# Antibody Fv variants against a bacterial EndoU nuclease domain-containing protein

The target is a bacterial EndoU nuclease domain-containing protein.

Target sequence: MDSKIRDPNIRVDKWIGDADVNGVQKGYISVRDPATGKWYKKEAETMFFPEHWSKRQTEMEIKSAFKNSKPHPQYKERWQGTSFSGLKMEGYYKKPNGTGATAWPMYKGNDK

Starting Fv, with VH and VL each numbered sequentially: VH: QVQLQESGPGLVKPSETLSLTCTVSGFSVSNNSWHWVRQAPGKGLEWLGVIRRGGTTKYNTPFTSRLTISVDTSKNQFSLKLSSVTAADTAVYYCARRDHDSLDHWGQGTLVTVSS VL: EIVLTQSPDFQSVTPKEKVTITCRASQSVFSYLHWYQQKPDQSPKLLIKHANFLVSGIPSRFSGSGSGTDFTLTINSLEAEDAATYYCQQGLISPLTFGQGTKLEIK

The two are predicted to dock like this:
């Protein structure tokens, strides 16, 4: 679920396919429990915002996508929006307590 | 919308192979990870395994020698085969779709009874 | 393997009361913890994903909280239709595992 910005508790184990036209990537990762230092291979795929986005740009893009967002047609607790640079993304209306990103990019979201 | 429906024999003899098919409609079987979960009568849910997008599989440890999960893209189906069954394999079998890391859509379930 | 332990195993509850069900993981699952409702003779239905995100179509009386190893499902004002068995499930690593279930009945 998590979108990845550079994080010492996250390691990419394998990329799935190529980046899409917007630079969105997906892959399998391992996560480290900071309390124990143990690494866990996450079963589900993880989406990544474009690599060239700084942390500040990523935050601004997410804000813009949420500001113009609509409720997800299938999940009431999710929003869908398009950021000011044109990247489609989804997120939760509520932030997880101390875990995960509030938003993730849609892989091949502009394909139609 | 997305629908999953299990099919297969409801009665299987001990030592034989239990074989089930999940037919997927409203979504391409090629685009997701697909799971099998079972529930013995009066018991909890037991995860059996997954076939991932791209075709790799992972099975729960007790089943690694007996379980095969496969996909048939031409029929938009995925399947479960469990060999050498015993009465302990009597359960309702569910197929399910994973959305990210949760199982968001389940079939209605099919009871398989292992009995002579 | 990550073991999920729910509490209580069973609860008989008066309508309109608040119900709390807990799930404890044997190791951190971060927020990759999901809740399902299973009514008699029905398949499981996803209620809450990622600890606290309510699935579309699920009544707002349901909520979830927690992270790491300790999680809670809450029904703020129980309805008769909420009589069911509730399962937590971790989606972090394979094998995916479920709690043993919590059965709620109406008094």
């Amino acid at each position: 679920m998590d979108s990845k910005i550079r994080d010492p508790n996250i390691r990419v184990d394998k990329w799935i396919g190529d980046a899409d036209v917007n630079g969105v990537q997906k892959g399998y990762i391992s996560v480290r429990d900071p309390a124990t230092g143990k690494w866990y291979k996450k079963e589900a795929e993880t989406m990544f915002f474009p690599e060239h986005w700084s942390k500040r740009q990523t935050e601004m893009e997410i804000k813009s996508a949420f500001k113009n967002s609509k409720p997800h047609p299938q999940y009431k607790e999710r929003w869908q929006g398009t950021s000011f640079s044109g990247l489609k993304m989804e997120g939760y209306y509520k932030k997880p307590n101390g875990t995960g990103a509030t938003a993730w990019p849609m892989y091949k979201g502009n394909d139609k | 919308q997305v629908q999953l429906q299990e099919s297969g024999p409801g009665l299987v003899k001990p030592s034989e192979t239990l074989s089930l098919t999940c037919t997927v409609s409203g979504f391409s079987v090629s685009n997701n990870s697909w799971h099998w979960v079972r529930q013995a009568p009066g018991k909890g849910l037991e995860w059996l395994g997954v076939i991932r997008r791209g075709g790799t599989t992972k099975y729960n440890t007790p089943f690694t020698s007996r379980l095969t999960i496969s996909v048939d893209t031409s029929k938009n189906q995925f399947s479960l085969k469990l060999s050498s069954v015993t009465a302990a394999d009597t359960a309702v079998y569910y197929c399910a779709r994973r959305d990210h890391d949760s199982l968001d859509h389940w079939g209605q379930g099919t009871l398989v009874t292992v009995s002579s | 393997e990550i073991v999920l332990t729910q509490s209580p195993d069973f609860q008989s509850v008066t309508p309109k009361e608040k119900v709390t069900i807990t799930c404890r993981a044997s190791q951190s699952v971060f927020s990759y913890l999901h809740w399902y409702q299973q009514k008699p003779d029905q398949s499981p239905k996803l209620l809450i994903k990622h600890a606290n995100f309510l699935v579309s179509g699920i009544p707002s009386r349901f909520s979830g909280s927690g992270s790491g190893t300790d999680f809670t499902l809450t029904i703020n004002s129980l309805e008769a239709e909420d009589a069911a068995t509730y399962y937590c499930q971790q989606g972090l690593i394979s094998p995916l595992t479920f709690g043993q279930g919590t059965k709620l009945e109406i008094k």

All structures and effects described here come from computation, and none from experiment.

1. The first variant edits VL from L to Q at position 92. Predicted affinity falls sharply, so the starting design remains the baseline. The leucine, in CDR-L3, rests against target Y40 and K42 and shares a backbone hydrogen bond with target E43. Glutamine may be too polar for this spot, but the variant has no reliable modelled pose in which to check.

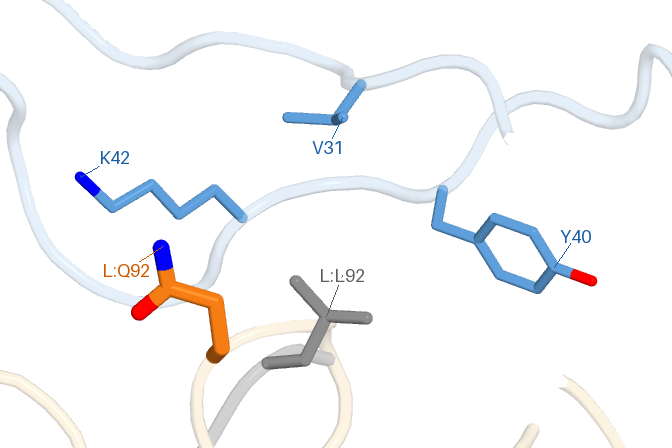
VL L to Q at position 92 beside target V31, Y40 and K42, with the old side chain gray, the new one orange and target residues blue. Here and below, any dashes link polar atoms that lie close in one sampled model; a bond that most other predictions lack is treated as absent in the text.

2. Three edits come together: VH R to N at position 53, VL S to F at position 31 and VL G to K at position 91. Predicted affinity decreases greatly, and the complex cannot be modelled with confidence. In the baseline, VH R53 forms a salt bridge with target E45, while VL S31 grazes target N97 and T99 and VL G91 grazes target E43. The missing bridge, the added bulk or both could be responsible.

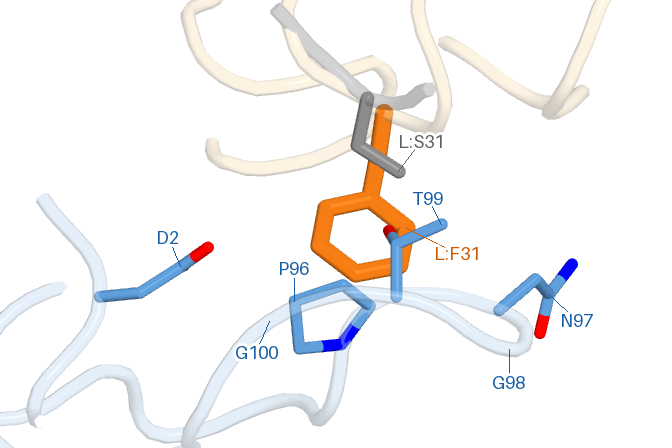
VL S to F at position 31, laid onto the baseline pose, near target P96, N97 and T99.

3. In VL, S to I at position 31, F to A at position 53 and I to V at position 93 together leave predicted affinity about level. VL I31 gains contact with target N97, and VL V93 stays at the margin. In CDR-L2, VL A53 gives up the ring's packing against target Y92, K94 and P96, only brushing the last. Either gain and loss cancel, or the ring contributes little.

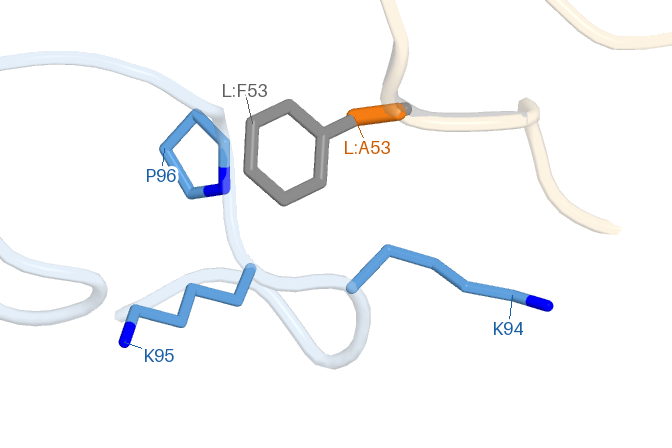
VL F to A at position 53 near target K94, K95 and P96, with the old binder laid onto the new pose.

4. With VL S to N at position 31 alone, predicted affinity holds steady. This CDR-L1 serine only skims target N97 and T99, and asparagine makes no lasting contact. VL F53 also slips off target P96 at no evident cost.

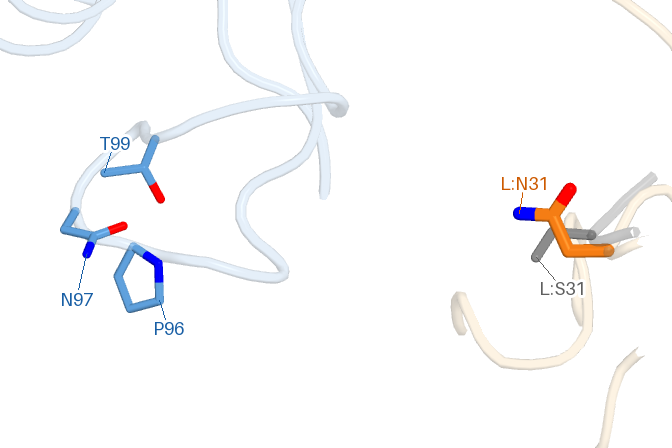
VL S to N at position 31 beside target P96, N97 and T99.

5. Next comes VL S to R at position 31, and predicted affinity is essentially unchanged. The arginine finds no stable partner, although elsewhere VH R97 gains a hydrogen bond to target Y75. VL position 31 appears to tolerate polar side chains without using them.

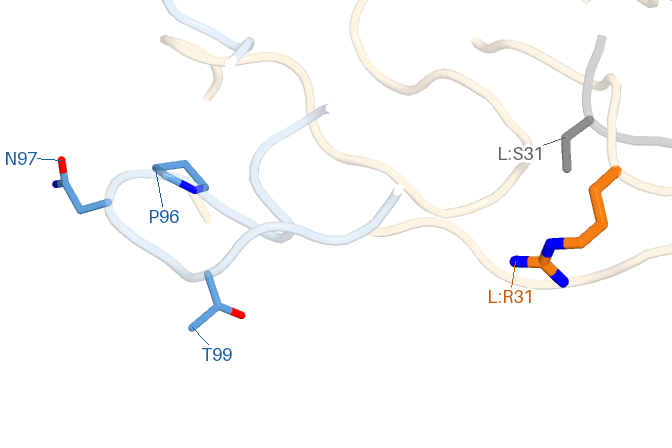
VL S to R at position 31 beside target P96, N97 and T99.

6. Editing VL from H to V at position 50 makes no clear difference to predicted affinity. Valine keeps the histidine's packing against target Y92 but cannot replace its hydrogen bond. Among other small shifts, VH D101 now bonds to that tyrosine, which may compensate.

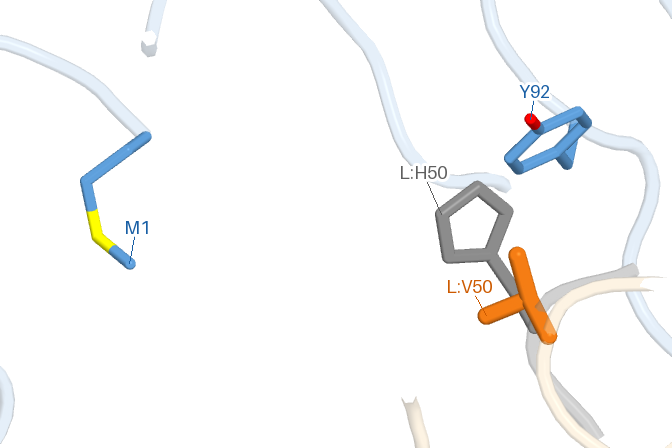
VL H to V at position 50 with target M1 and Y92.

7. This variant combines three VL edits: Q to N at position 27, S to F at position 28 and F to W at position 53. Predicted affinity stays about the same. VL N27 still meets target Y40, VL F28 reaches target D33 and P34, and VL W53 spreads along target Y92 to K95. Covering more surface with these rings brings no apparent net benefit.

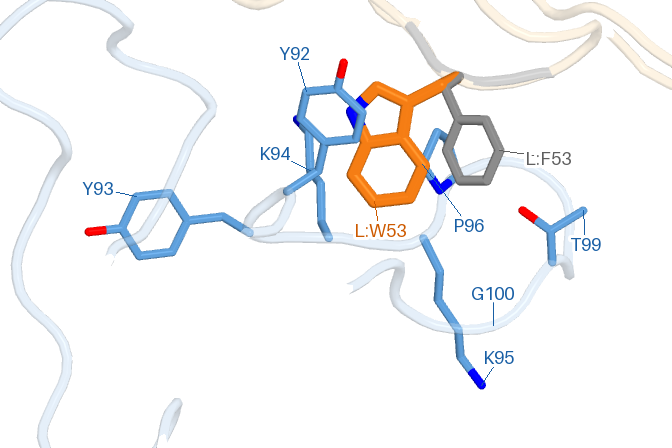
VL F to W at position 53 along target Y92 to P96, with the old binder laid onto the new pose.

8. After VL F to Y at position 53, predicted affinity remains comparable to the baseline's. The tyrosine hydrogen-bonds to the backbone of target E77 and Y93 and lies against target E77, Y92 and K95. The new bonds may only repay the cost of taking a hydroxyl out of water.

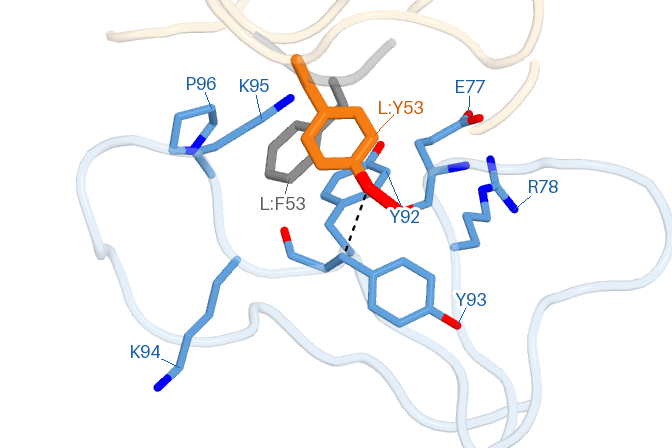
VL F to Y at position 53 among target E77, R78 and Y92 to P96.

9. The edit is VL F to I at position 53. Predicted affinity rises, and this variant replaces the starting design as the baseline. Isoleucine keeps target Y92, leaves K94 and P96, and meets E77. Elsewhere, VH R52 settles against target Y28 and VH R98 against target A44. A compact, branched side chain may seat the Fv better than a ring, since tyrosine also reaches target E77 without the benefit.

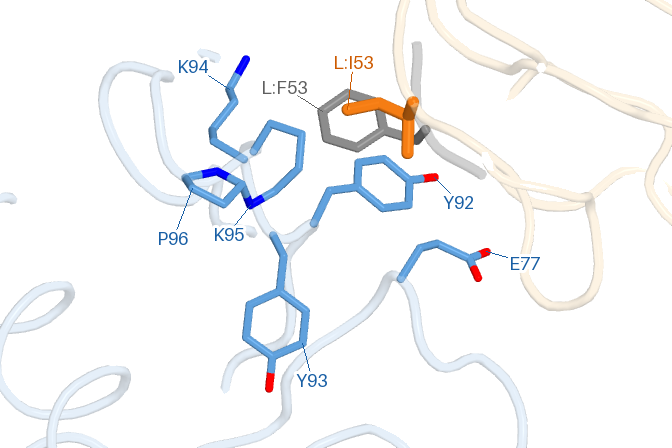
VL F to I at position 53 among target E77 and Y92 to P96.

10. VH H to I at position 105, in CDR-H3, has little effect on predicted affinity and is not kept. The histidine makes only glancing contact with target Y75 and isoleucine makes no steady contact, so little seems to be at stake.

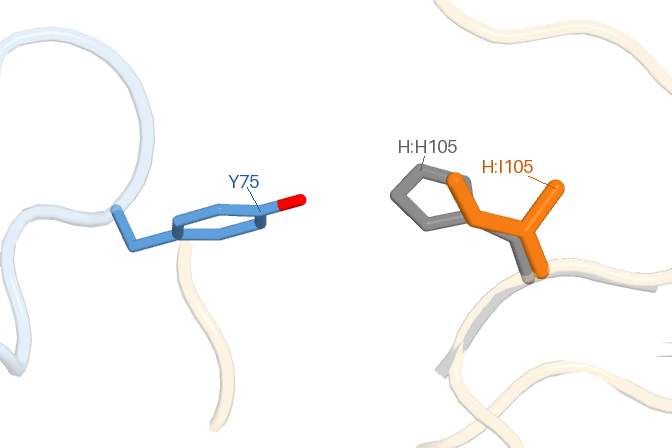
VH H to I at position 105 beside target Y75.

11. VH R to T at position 52 joins VL S to K at position 28 and VL F to H at position 30. Predicted affinity falls steeply, and the baseline stands. VH T52 loses the salt bridge to target E43 and most of the contact with target Y28, while VL S94 loses its hydrogen bond to the same glutamate. VL H30 gives up the phenylalanine's packing against target V31 and D33, and VL K28 finds no partner. Two separate patches suffer, so no single edit can be blamed.

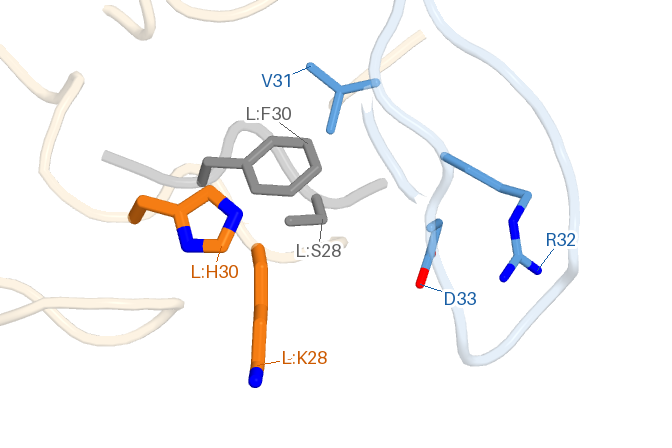
VL F to H at position 30 and S to K at position 28 near target V31, R32 and D33.

12. With VL V to D at position 55, predicted affinity increases, and the edit enters the baseline. The local contacts do not explain this: valine scarcely reaches target E77, and aspartate puts a like charge near it. A new salt bridge between VH D101 and target K42 suggests an indirect effect.

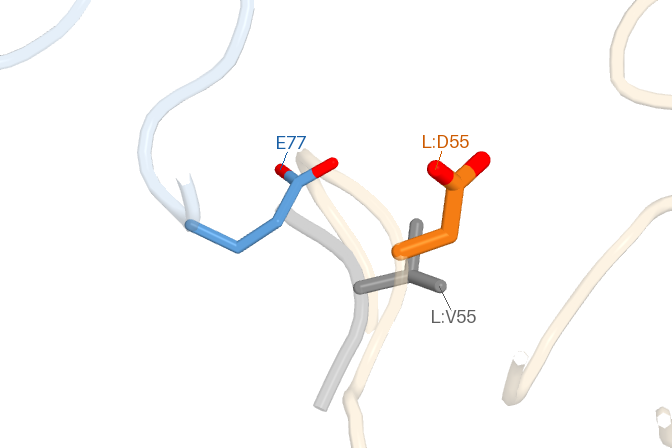
VL V to D at position 55 beside target E77.

13. The edits are VH H to R at position 100, VL D to Y at position 55 and VL I to V at position 93. Predicted affinity rises, and all three carry forward. VL Y55 trades the like-charge pairing with target E77 for packing against target Y75. VH R100 and VL V93 keep their predecessors' contacts with target W104 and Y40, respectively. VH R52 adds a hydrogen bond to the backbone of target E43, while VL L92 leaves target K42. The tyrosine is a plausible contributor, but no variant isolates it.

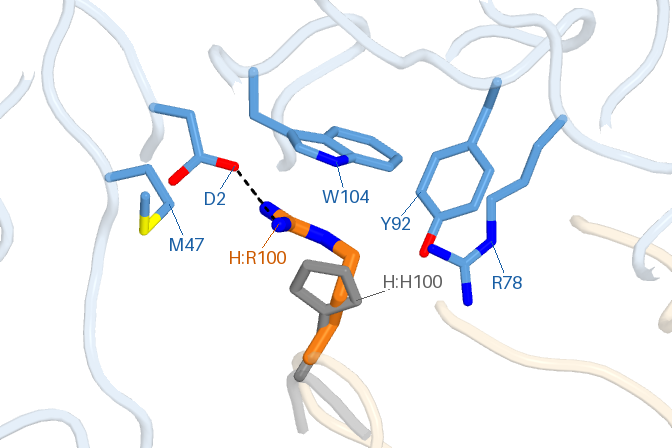
VH H to R at position 100 among target D2, M47, R78, Y92 and W104.

14. VL receives S to N at position 31, N to S at position 52 and Y to E at position 55. Predicted affinity decreases, so none is kept. VL N52 hydrogen-bonds to target K94 and K95 and lies against K94 and P96, and serine retains none of this. VL E55 abandons target Y75 and sits near the like-charged E77, while VL S56 loses its bond to the backbone of target K76. The edit at VL position 31 is neutral alone in variant 4, which makes the other two the likelier causes.

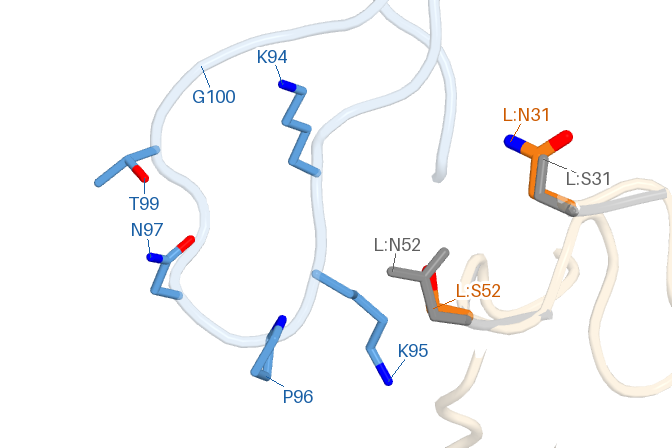
VL N to S at position 52 and S to N at position 31 near target K94 to N97.

15. Editing VL from L to F at position 92 leaves predicted affinity much as it is, and the baseline keeps leucine. The phenylalanine retains target Y40 and the backbone bond to target E43 and adds contact with target V31 and K42, but VL F30 loses target R32. Set beside variant 1, this suggests that hydrophobic character matters more here than exact shape.

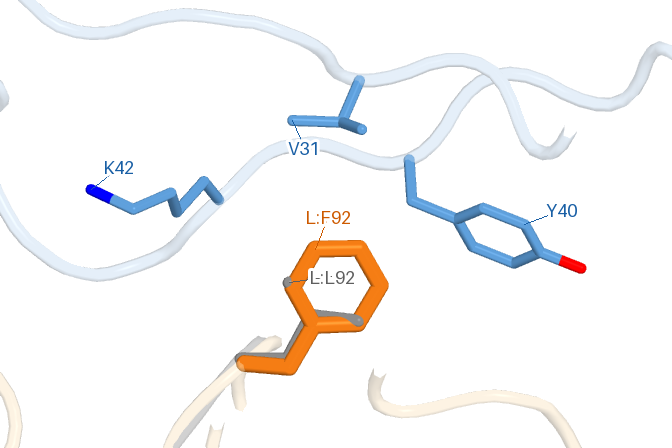
VL L to F at position 92 beside target V31, Y40 and K42.

The best design is variant 13, whose predicted affinity is far above the start's and whose interface is modelled confidently. Its net edits are VH H to R at position 100 and, in VL, F to I at position 53, V to Y at position 55 and I to V at position 93.

Final Fv: VH: QVQLQESGPGLVKPSETLSLTCTVSGFSVSNNSWHWVRQAPGKGLEWLGVIRRGGTTKYNTPFTSRLTISVDTSKNQFSLKLSSVTAADTAVYYCARRDRDSLDHWGQGTLVTVSS VL: EIVLTQSPDFQSVTPKEKVTITCRASQSVFSYLHWYQQKPDQSPKLLIKHANILYSGIPSRFSGSGSGTDFTLTINSLEAEDAATYYCQQGLVSPLTFGQGTKLEIK

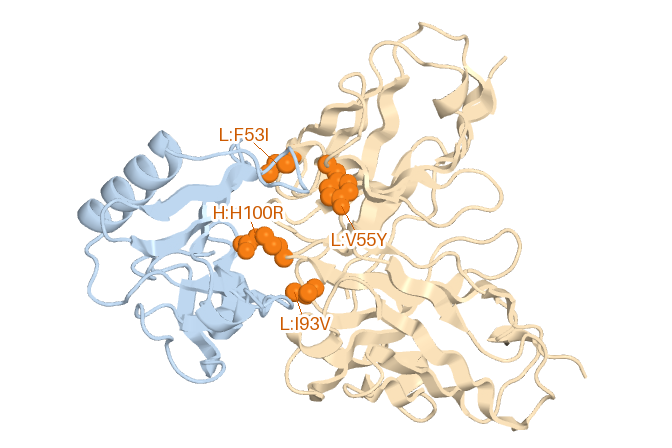
The whole final complex, with the target pale blue, the binder pale orange and the side chains that differ from the start as orange spheres.

The predictions favor a binder that meets this target's charges mainly with VH and its exposed tyrosines mainly with VL. VH R52 and R98 pair with target E43, VH R53 with target E45, and VH D99 and D101 with target R78 and K42, while VH R100 lies against target W104. In VL, they favor leucine or phenylalanine at position 92 against target Y40, and isoleucine over an aromatic ring at position 53 against target E77 and Y92. Combined edits give less direct support to VL F30 on target V31 to D33, VL N52 along target K94 to P96, and VL Y55 on target Y75.

The predictions weigh against glutamine at VL position 92, and against combinations that remove VH R52, VH R53, VL F30 or VL N52, or put lysine at VL position 91. Acidic residues at VL position 55 give mixed results, and the single edits at VL positions 31 and 50 and VH position 105 bring no predicted gain.